# Designing an antibody Fv against a bacterial multi-ubiquitin domain-containing protein

The target is a bacterial multi-ubiquitin domain-containing protein: MAEQRPESKDGKFTYKVNGTQFDSKSEFLTAREILEMAAKASVIPGKPDEYYLQGDKRRYKDDDKIDLQEDNIFITIPNTPTPVASRNRV

The starting Fv, with heavy and light chains each numbered sequentially: VH: EVQLVESGGGVVQPGRSLRLSCAASGFTLSSVDMHWVRQAPGRGLEWVAVIDYVGGEIHYVDSVKGRFTISRDNSKNTLYLQMNSLRAEDTAVYFCASGDVFMSFILEYWGQGTLVTVSS VL: DIQMTQSPSSLSASVGDRVTITCRASQSISFILNWYQQKPGKAPNLLIFAADHLASGVPSRFSGSGSGTEFTLTISSLQPEDFAAYYCLQMLDNPRTFGQGTRLEIK

Predicted structure:
Amino acid sequence: MAEQRPESKDGKFTYKVNGTQFDSKSEFLTAREILEMAAKASVIPGKPDEYYLQGDKRRYKDDDKIDLQEDNIFITIPNTPTPVASRNRV
Amino acid sequence: EVQLVESGGGVVQPGRSLRLSCAASGFTLSSVDMHWVRQAPGRGLEWVAVIDYVGGEIHYVDSVKGRFTISRDNSKNTLYLQMNSLRAEDTAVYFCASGDVFMSFILEYWGQGTLVTVSS
Amino acid sequence: DIQMTQSPSSLSASVGDRVTITCRASQSISFILNWYQQKPGKAPNLLIFAADHLASGVPSRFSGSGSGTEFTLTISSLQPEDFAAYYCLQMLDNPRTFGQGTRLEIK
């Protein structure tokens, strides 16, 4: 019955992707949803489905469900190793 | 063949100025975060400054704030560090280093460094 | 500023030894920690990013672990080419900060 989780500020949950802060009304998001927001904000080049999210000790991709109160700092890692020569594609 | 080449180092007296350049090839410099890192002789690595690719945000280590200015010229694919009011403790090899286009939390590519000596 | 403290400052070891280097952060940096190797007269090379991810081309004898404030770099069987300086780097907050370094020498 009683909640042990920290109360969200202003009814929102914050998270970071590659150092950029985002807000969510939900405490749960999928990796796809987070990657789409990151791409929309130009935090990653290319398409969201070319990346996975690395959180604290866990990787997330596709429809993997993420509890933002347990893991809220992410970096994006390409699914396929990128050759050095192709790293300036923009 | 990503390459970073620093230049502009030398021997200068305290209080003088020096401008370092870092020429990038094999990638577009404005697509990544660019950093300066220095290493005093016989000492460890010290992060100095970053210019962020997304918003152009700039940050410095406190010991150089107000004296050093990081900048870039995208038309020349070149990063700069303008160092004013140089002090003896600024003596170091200065490296430029780039973040990765896809993983912004790393320093992947490094130049070989340029030596700055500040002495009387 | 986030202070990074490495230990030990120097270490003597033999080829084949298991070596452990630790890095402590003055406040949580989550998993945003990298490890670098530097040989004399050369630029640093990335070994580990995000605490435990091997960088491309790095031998599997290198591994990283940790989260929050305590992190470890391990070399499972030391090779002659591993004698170098090692640095951790936090990249969560500005200013970015390196540890003081660990010099790994041959016994």

All structures and outcomes here are computed predictions, with nothing measured in a lab.

## Around the first loops and heavy 103

Problem: Heavy G26 in CDR-H1 has no consistent target contact, and light F49 in the framework grazes target I77. What does heavy G26->L + light F49->L do?

Solution: The modelled interaction gets weaker, so the starting design remains the current lead. The mutant cannot be placed reliably on the target, leaving the cause unclear.

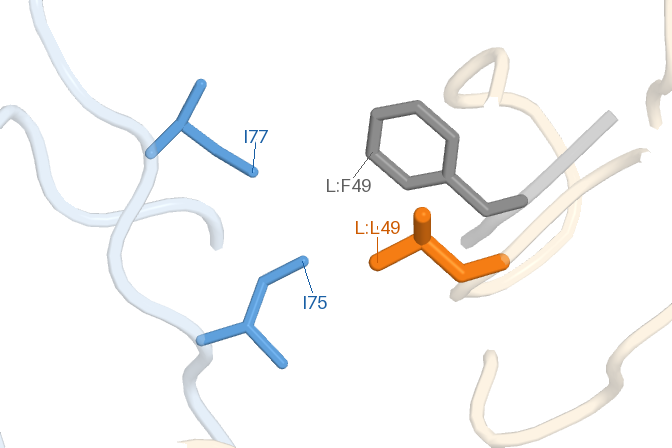
Light F49->L near target I75 and I77, with the old side chain gray, the new one orange and target residues blue. Here and below, any dashes link polar atoms that lie close in one sampled model; the discussion ignores those that don't recur across predictions.

Problem: Light I32 in CDR-L1 rests against target I73. How does light I32->L fare?

Solution: Predicted affinity is higher, and this mutant becomes the current lead. Leucine still meets target I73, while heavy V101 loosens against target P45 and heavy F102 loses its backbone hydrogen bond to target T76. Leucine's shape may suit this hydrophobic spot better, but the contacts do not explain the gain.

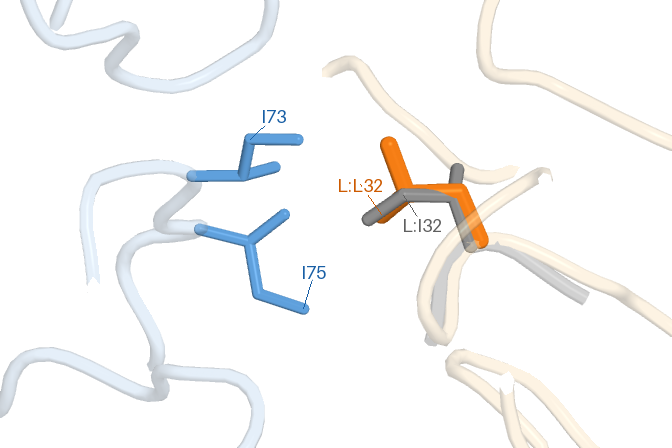
Light I32->L beside target I73 and I75.

Problem: Heavy M103 in CDR-H3 lies against target I77 and P78. Light F31 in CDR-L1 covers target Q54, G55, D56, I73, F74 and I75. What follows from heavy M103->Q + light F31->L?

Solution: The pair underperforms badly in silico and is dropped. No dependable binding arrangement emerges. Either a polar glutamine beside nonpolar residues or the loss of the broad ring could be responsible.

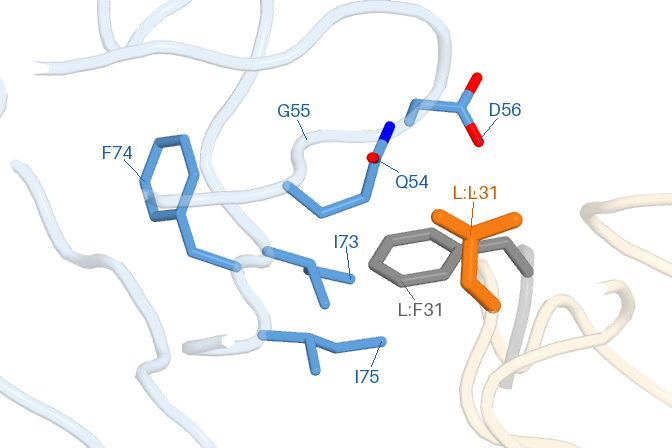
Light F31->L with target Q54 to D56 and I73 to I75.

## CDR-H3 and the light-chain loops

Problem: Light S56 in CDR-L2 makes no lasting contact with the target. Does light S56->T matter?

Solution: Predicted affinity is about the same, and serine stays. Threonine does not engage the target either. A salt bridge appears between heavy D100 and target R87, without evident benefit.

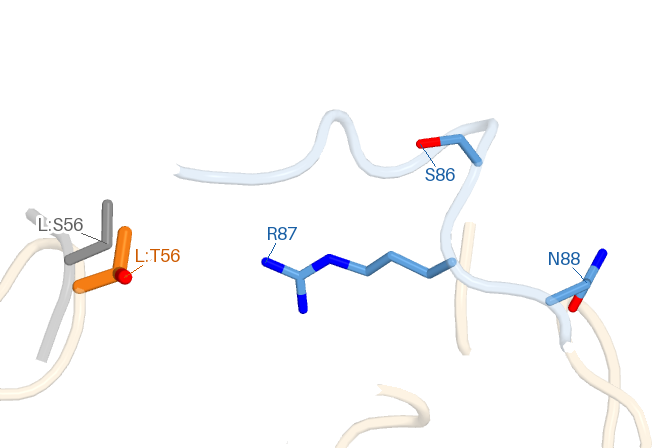
Light S56->T near target S86, R87 and N88.

Problem: Heavy V101 in CDR-H3 just brushes target P45. What happens with heavy V101->W?

Solution: The modelled interaction gets much weaker, so valine stays. Tryptophan reaches target S42 to P45 and R87 to R89, with a backbone hydrogen bond to R89. However, the Fv moves: heavy Y53 loses its hydrogen bond to the target V43 backbone, heavy M103 leaves target P78, and light L32 leaves target I73. The bulky ring seems to win its contacts by displacing more useful ones.

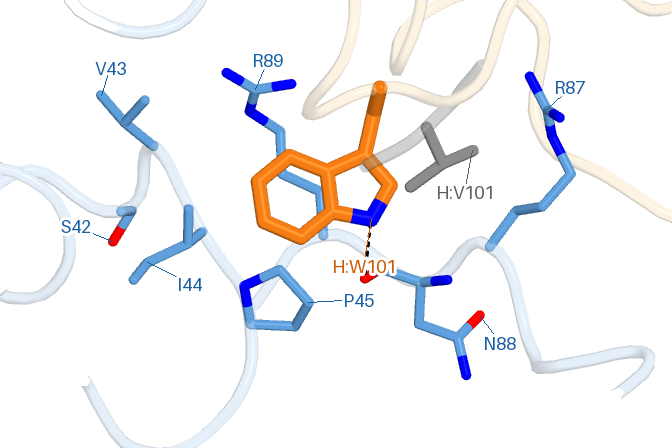
Heavy V101->W with target S42 to P45 and R87 to R89, the old binder laid onto the new pose.

Problem: Heavy F105 in CDR-H3 sits against target N18 and I75. What is the effect of heavy F105->D?

Solution: It is predicted to diminish binding sharply and is not kept. Aspartate still touches target I75 but loses N18, and regained contacts at heavy V101 and F102 do not compensate. A charge held against isoleucine probably gives up water with little in return.

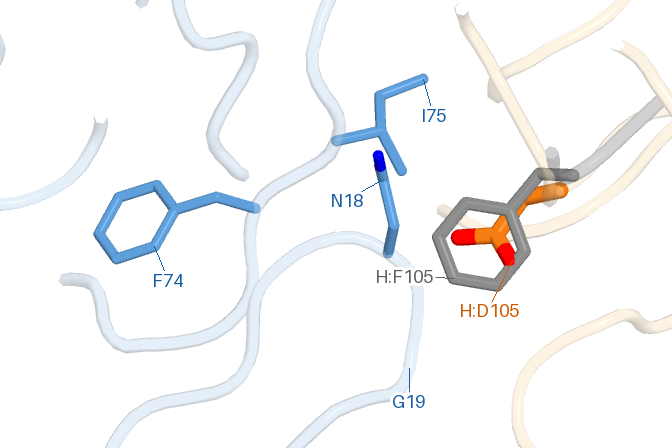
Heavy F105->D among target N18, G19, F74 and I75.

Problem: Heavy F105 meets target N18 and I75, while light F31 spans target Q54 to D56 and I73 to I75. How does heavy F105->W + light F31->N compare?

Solution: Predicted affinity is far lower, and the current lead stands. The mutant's placement is too uncertain to read. Tryptophan may crowd its site, or the small, polar asparagine may leave hydrophobic surface uncovered.

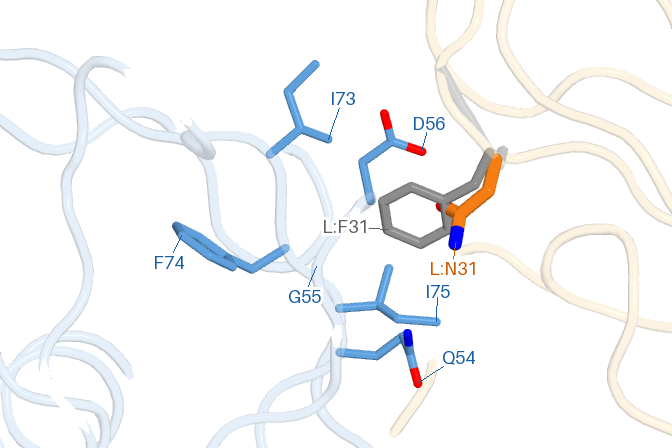
Light F31->N with target Q54 to D56 and I73 to I75, the mutant laid onto the earlier design's pose.

Problem: Heavy F102 in CDR-H3 contacts target P45, Y51 and P78. What does heavy F102->Y change?

Solution: The two perform about equally in silico, so phenylalanine remains. Tyrosine touches the same residues, suggesting that its hydroxyl fits but adds little.

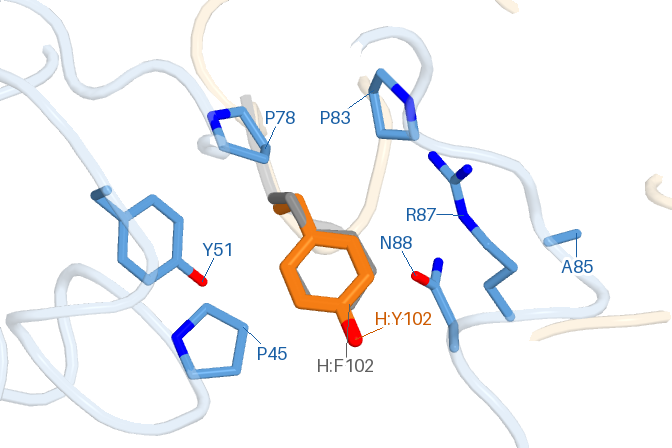
Heavy F102->Y with target residues including P45, Y51 and P78.

Problem: Light S56 still has no regular partner on the target. What comes of removing its side chain with light S56->G?

Solution: The modelled interaction is essentially unchanged, and the substitution is not adopted. Glycine also stays clear of the target. Together with the threonine mutant, this suggests a position tolerant of small residues.

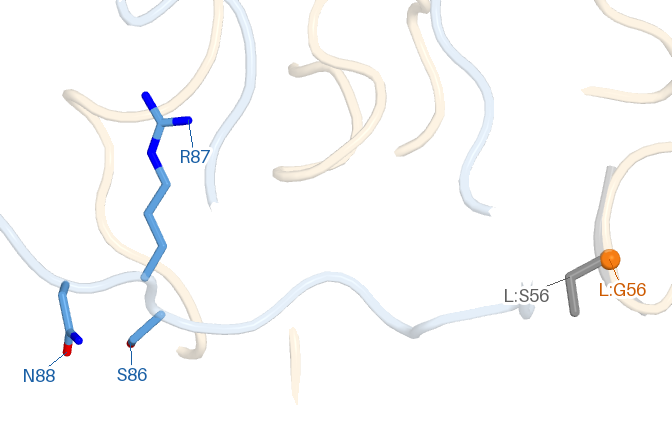
Light S56->G near target S86, R87 and N88.

Problem: Light L92 in CDR-L3 makes glancing contact with target I73. How does light L92->V perform?

Solution: Predicted affinity falls steeply, and leucine is retained. Valine loses the contact and the Fv repositions. Heavy D100 and V101 engage target R87, but heavy Y53 loses its hydrogen bond to target V43, and heavy M103 and F105 lose target P78 and N18, respectively. Leucine's extra length may help seat the Fv more than its faint contact suggests.

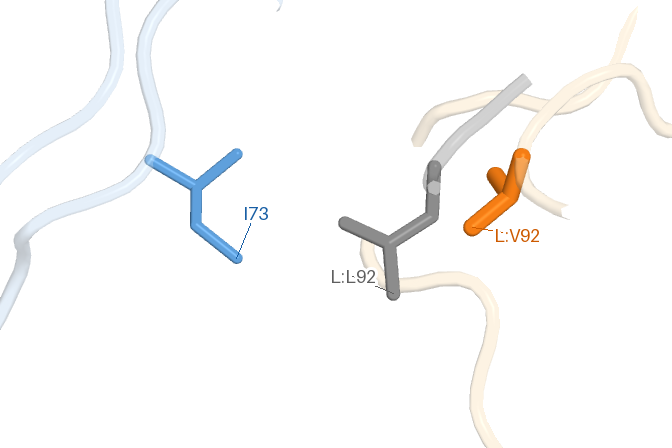
Light L92->V beside target I73.

## The body of CDR-H3

Problem: The ring of heavy F102 lies against target P45, Y51 and P78. What does a charged side chain do here, in heavy F102->R?

Solution: It is predicted to boost binding, giving a new current lead. The Fv settles differently, with arginine touching target Y51 and P78 but no longer P45. Its long stem may preserve the packing while its charged tip stays hydrated, though the contacts alone do not account for the improvement.

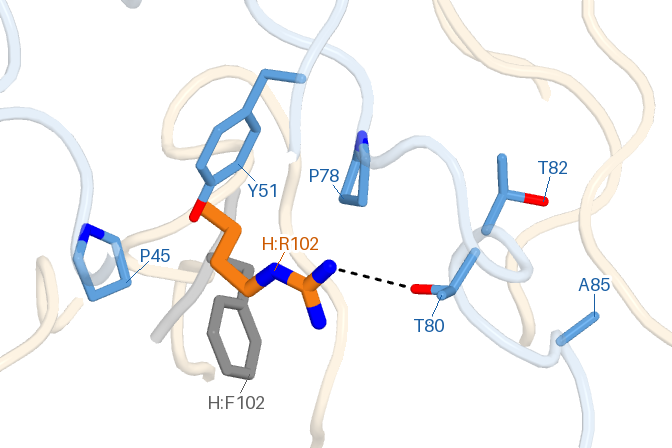
Heavy F102->R with target residues including P45, Y51, P78 and T80.

Problem: Heavy M103 leans on target I77 and P78, while heavy E108, also in CDR-H3, has no stable contact. What results from heavy M103->K + heavy E108->W?

Solution: The modelled interaction gets far weaker, and both substitutions are discarded. In the rearranged complex, lysine only skims target N18 and T20, and tryptophan meets target T82. Heavy R102 loses target P78, light L32 loses target I73, and the heavy Y53 hydrogen bond to target V43 breaks. Lysine may be a poor match for methionine's nonpolar site, but tryptophan could also drive the movement.

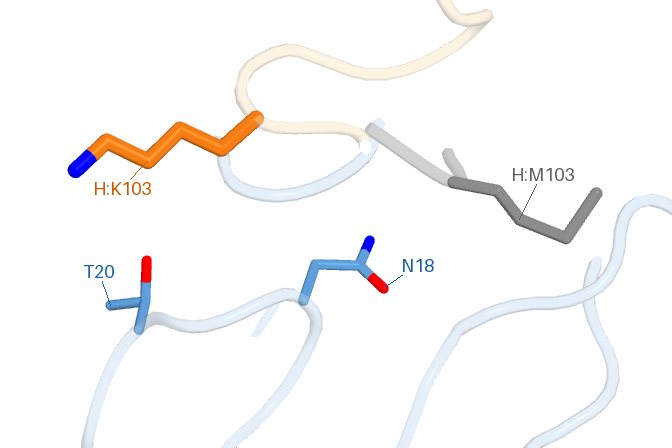
Heavy M103->K with target N18 and T20, the old binder laid onto the new pose.

Problem: In the current lead, heavy V101 rests on target P45, and heavy S104, in the same loop, has no persistent contact. How does heavy V101->P + heavy S104->P do?

Solution: This mutant outperforms the current lead in silico and replaces it. Heavy P101 and P104 only graze target P45 and N18, respectively. As the Fv adjusts, heavy Y53 gains a hydrogen bond to target N18, heavy F105 reaches target G19, and heavy E108 meets target R87. Proline restricts the backbone, so the pair may hold the loop in a favorable shape, though neither can be credited alone.

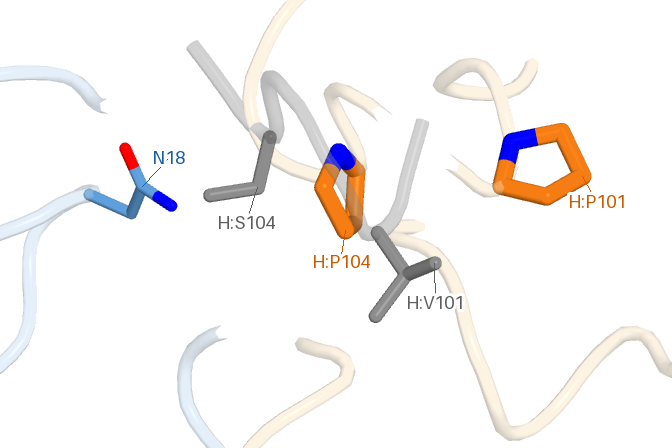
Heavy V101->P + heavy S104->P with target N18, the old binder laid onto the new pose.

## CDR-L1 and the flanks of CDR-H3

Problem: Heavy P101 lightly touches target P45, and light S30 in CDR-L1 brushes target D56 and I73. What about heavy P101->I + light S30->V?

Solution: Predicted affinity holds roughly level, so the current lead stays. Isoleucine still only grazes target P45, while valine settles against target D56. Light F49 gains contact with target I77 and light H53 hydrogen-bonds to target Y52, but heavy E108 and light S56 lose their packing against target R87. These changes may offset each other.

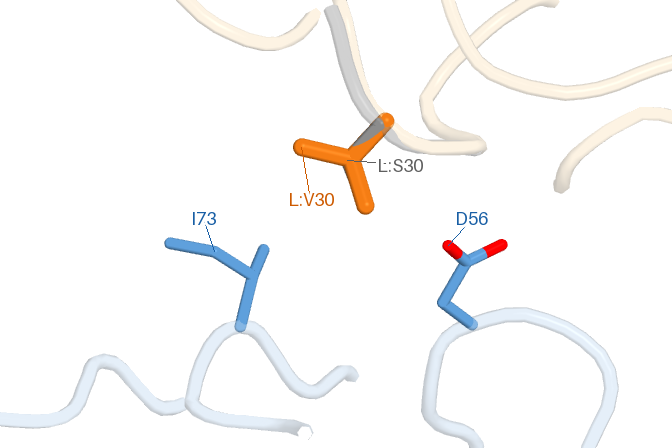
Light S30->V near target D56 and I73.

Problem: Light F31 still covers target Q54 to D56 and I73 to I75. What does light F31->L do by itself?

Solution: It underperforms by a wide margin in silico and is set aside. Leucine retains only target Q54 and D56. The Fv shifts, separating heavy F105 from target G19 and heavy E108 from target R87, and new hydrogen bonds from light S30 and H53 do not make up the difference. The flat ring probably bridges both target segments in a way leucine cannot, which could also explain the paired mutants that replace it.

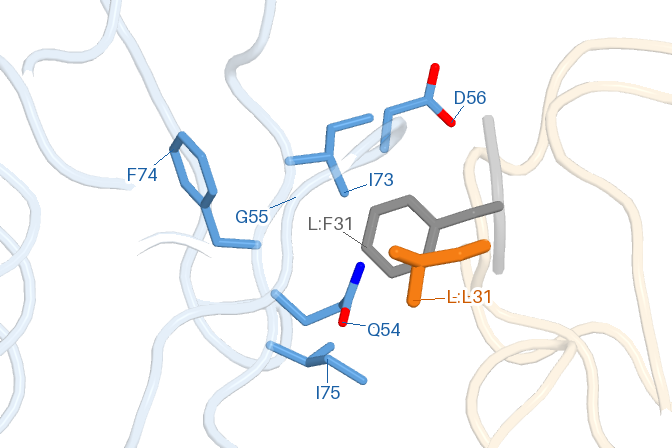
Light F31->L against target Q54 to D56 and I73 to I75.

Problem: Heavy E108 lies against target R87 and forms a salt bridge with it. What happens when heavy E108->Q removes the charge?

Solution: The modelled interaction is about as strong as before, and glutamate is kept. Glutamine makes no sustained target contact, so the salt bridge apparently contributes little, perhaps because water competes for both charges.

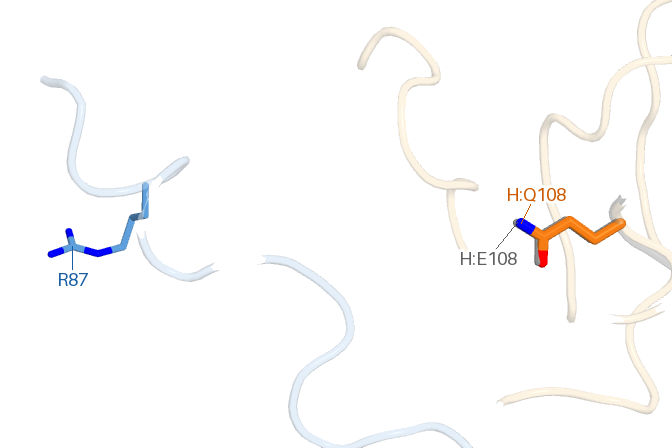
Heavy E108->Q beside target R87.

## The whole interface

The best design carries light I32->L + heavy V101->P + heavy F102->R + heavy S104->P. It far outperforms the starting design in silico, and its interface is confidently predicted.

Its sequence is: VH: EVQLVESGGGVVQPGRSLRLSCAASGFTLSSVDMHWVRQAPGRGLEWVAVIDYVGGEIHYVDSVKGRFTISRDNSKNTLYLQMNSLRAEDTAVYFCASGDPRMPFILEYWGQGTLVTVSS VL: DIQMTQSPSSLSASVGDRVTITCRASQSISFLLNWYQQKPGKAPNLLIFAADHLASGVPSRFSGSGSGTEFTLTISSLQPEDFAAYYCLQMLDNPRTFGQGTRLEIK

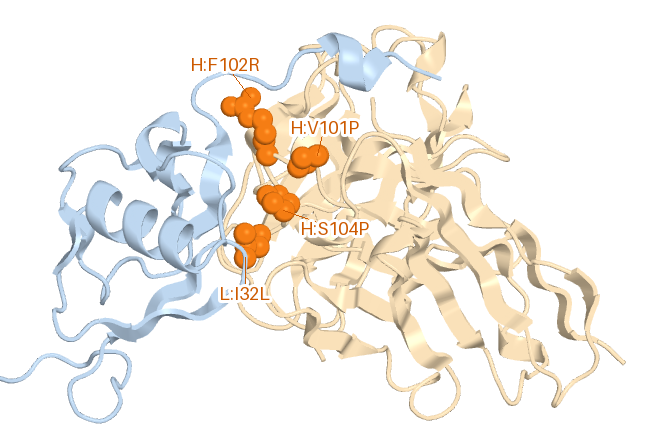
The final complex, with the target pale blue, the binder pale orange and side chains that differ from the start as orange spheres.

The predictions favor aromatic coverage around target I75. Phenylalanine at light 31 spans target Q54 to D56 and I73 to I75, while phenylalanine at heavy 105 links I75 with target N18 and G19. Leucine is preferred at light 32 and light 92, near target I73.

At target P78, the predictions favor arginine over phenylalanine at heavy 102, and in the final model it also hydrogen-bonds to the target T80 backbone. Neighboring heavy M103 looks worth keeping, although it is changed only in pairs. Prolines at heavy 101 and 104 help together. Heavy Y53 in CDR-H2 is never substituted, but its hydrogen bond to target V43 disappears in several of the poorest mutants.

Small residues at light 56 and glutamine at heavy 108 make little difference, and extra contact with target R87 is no reliable sign of improvement. The predictions argue against tryptophan at heavy 101, aspartate at heavy 105, and smaller side chains at light 31 or light 92.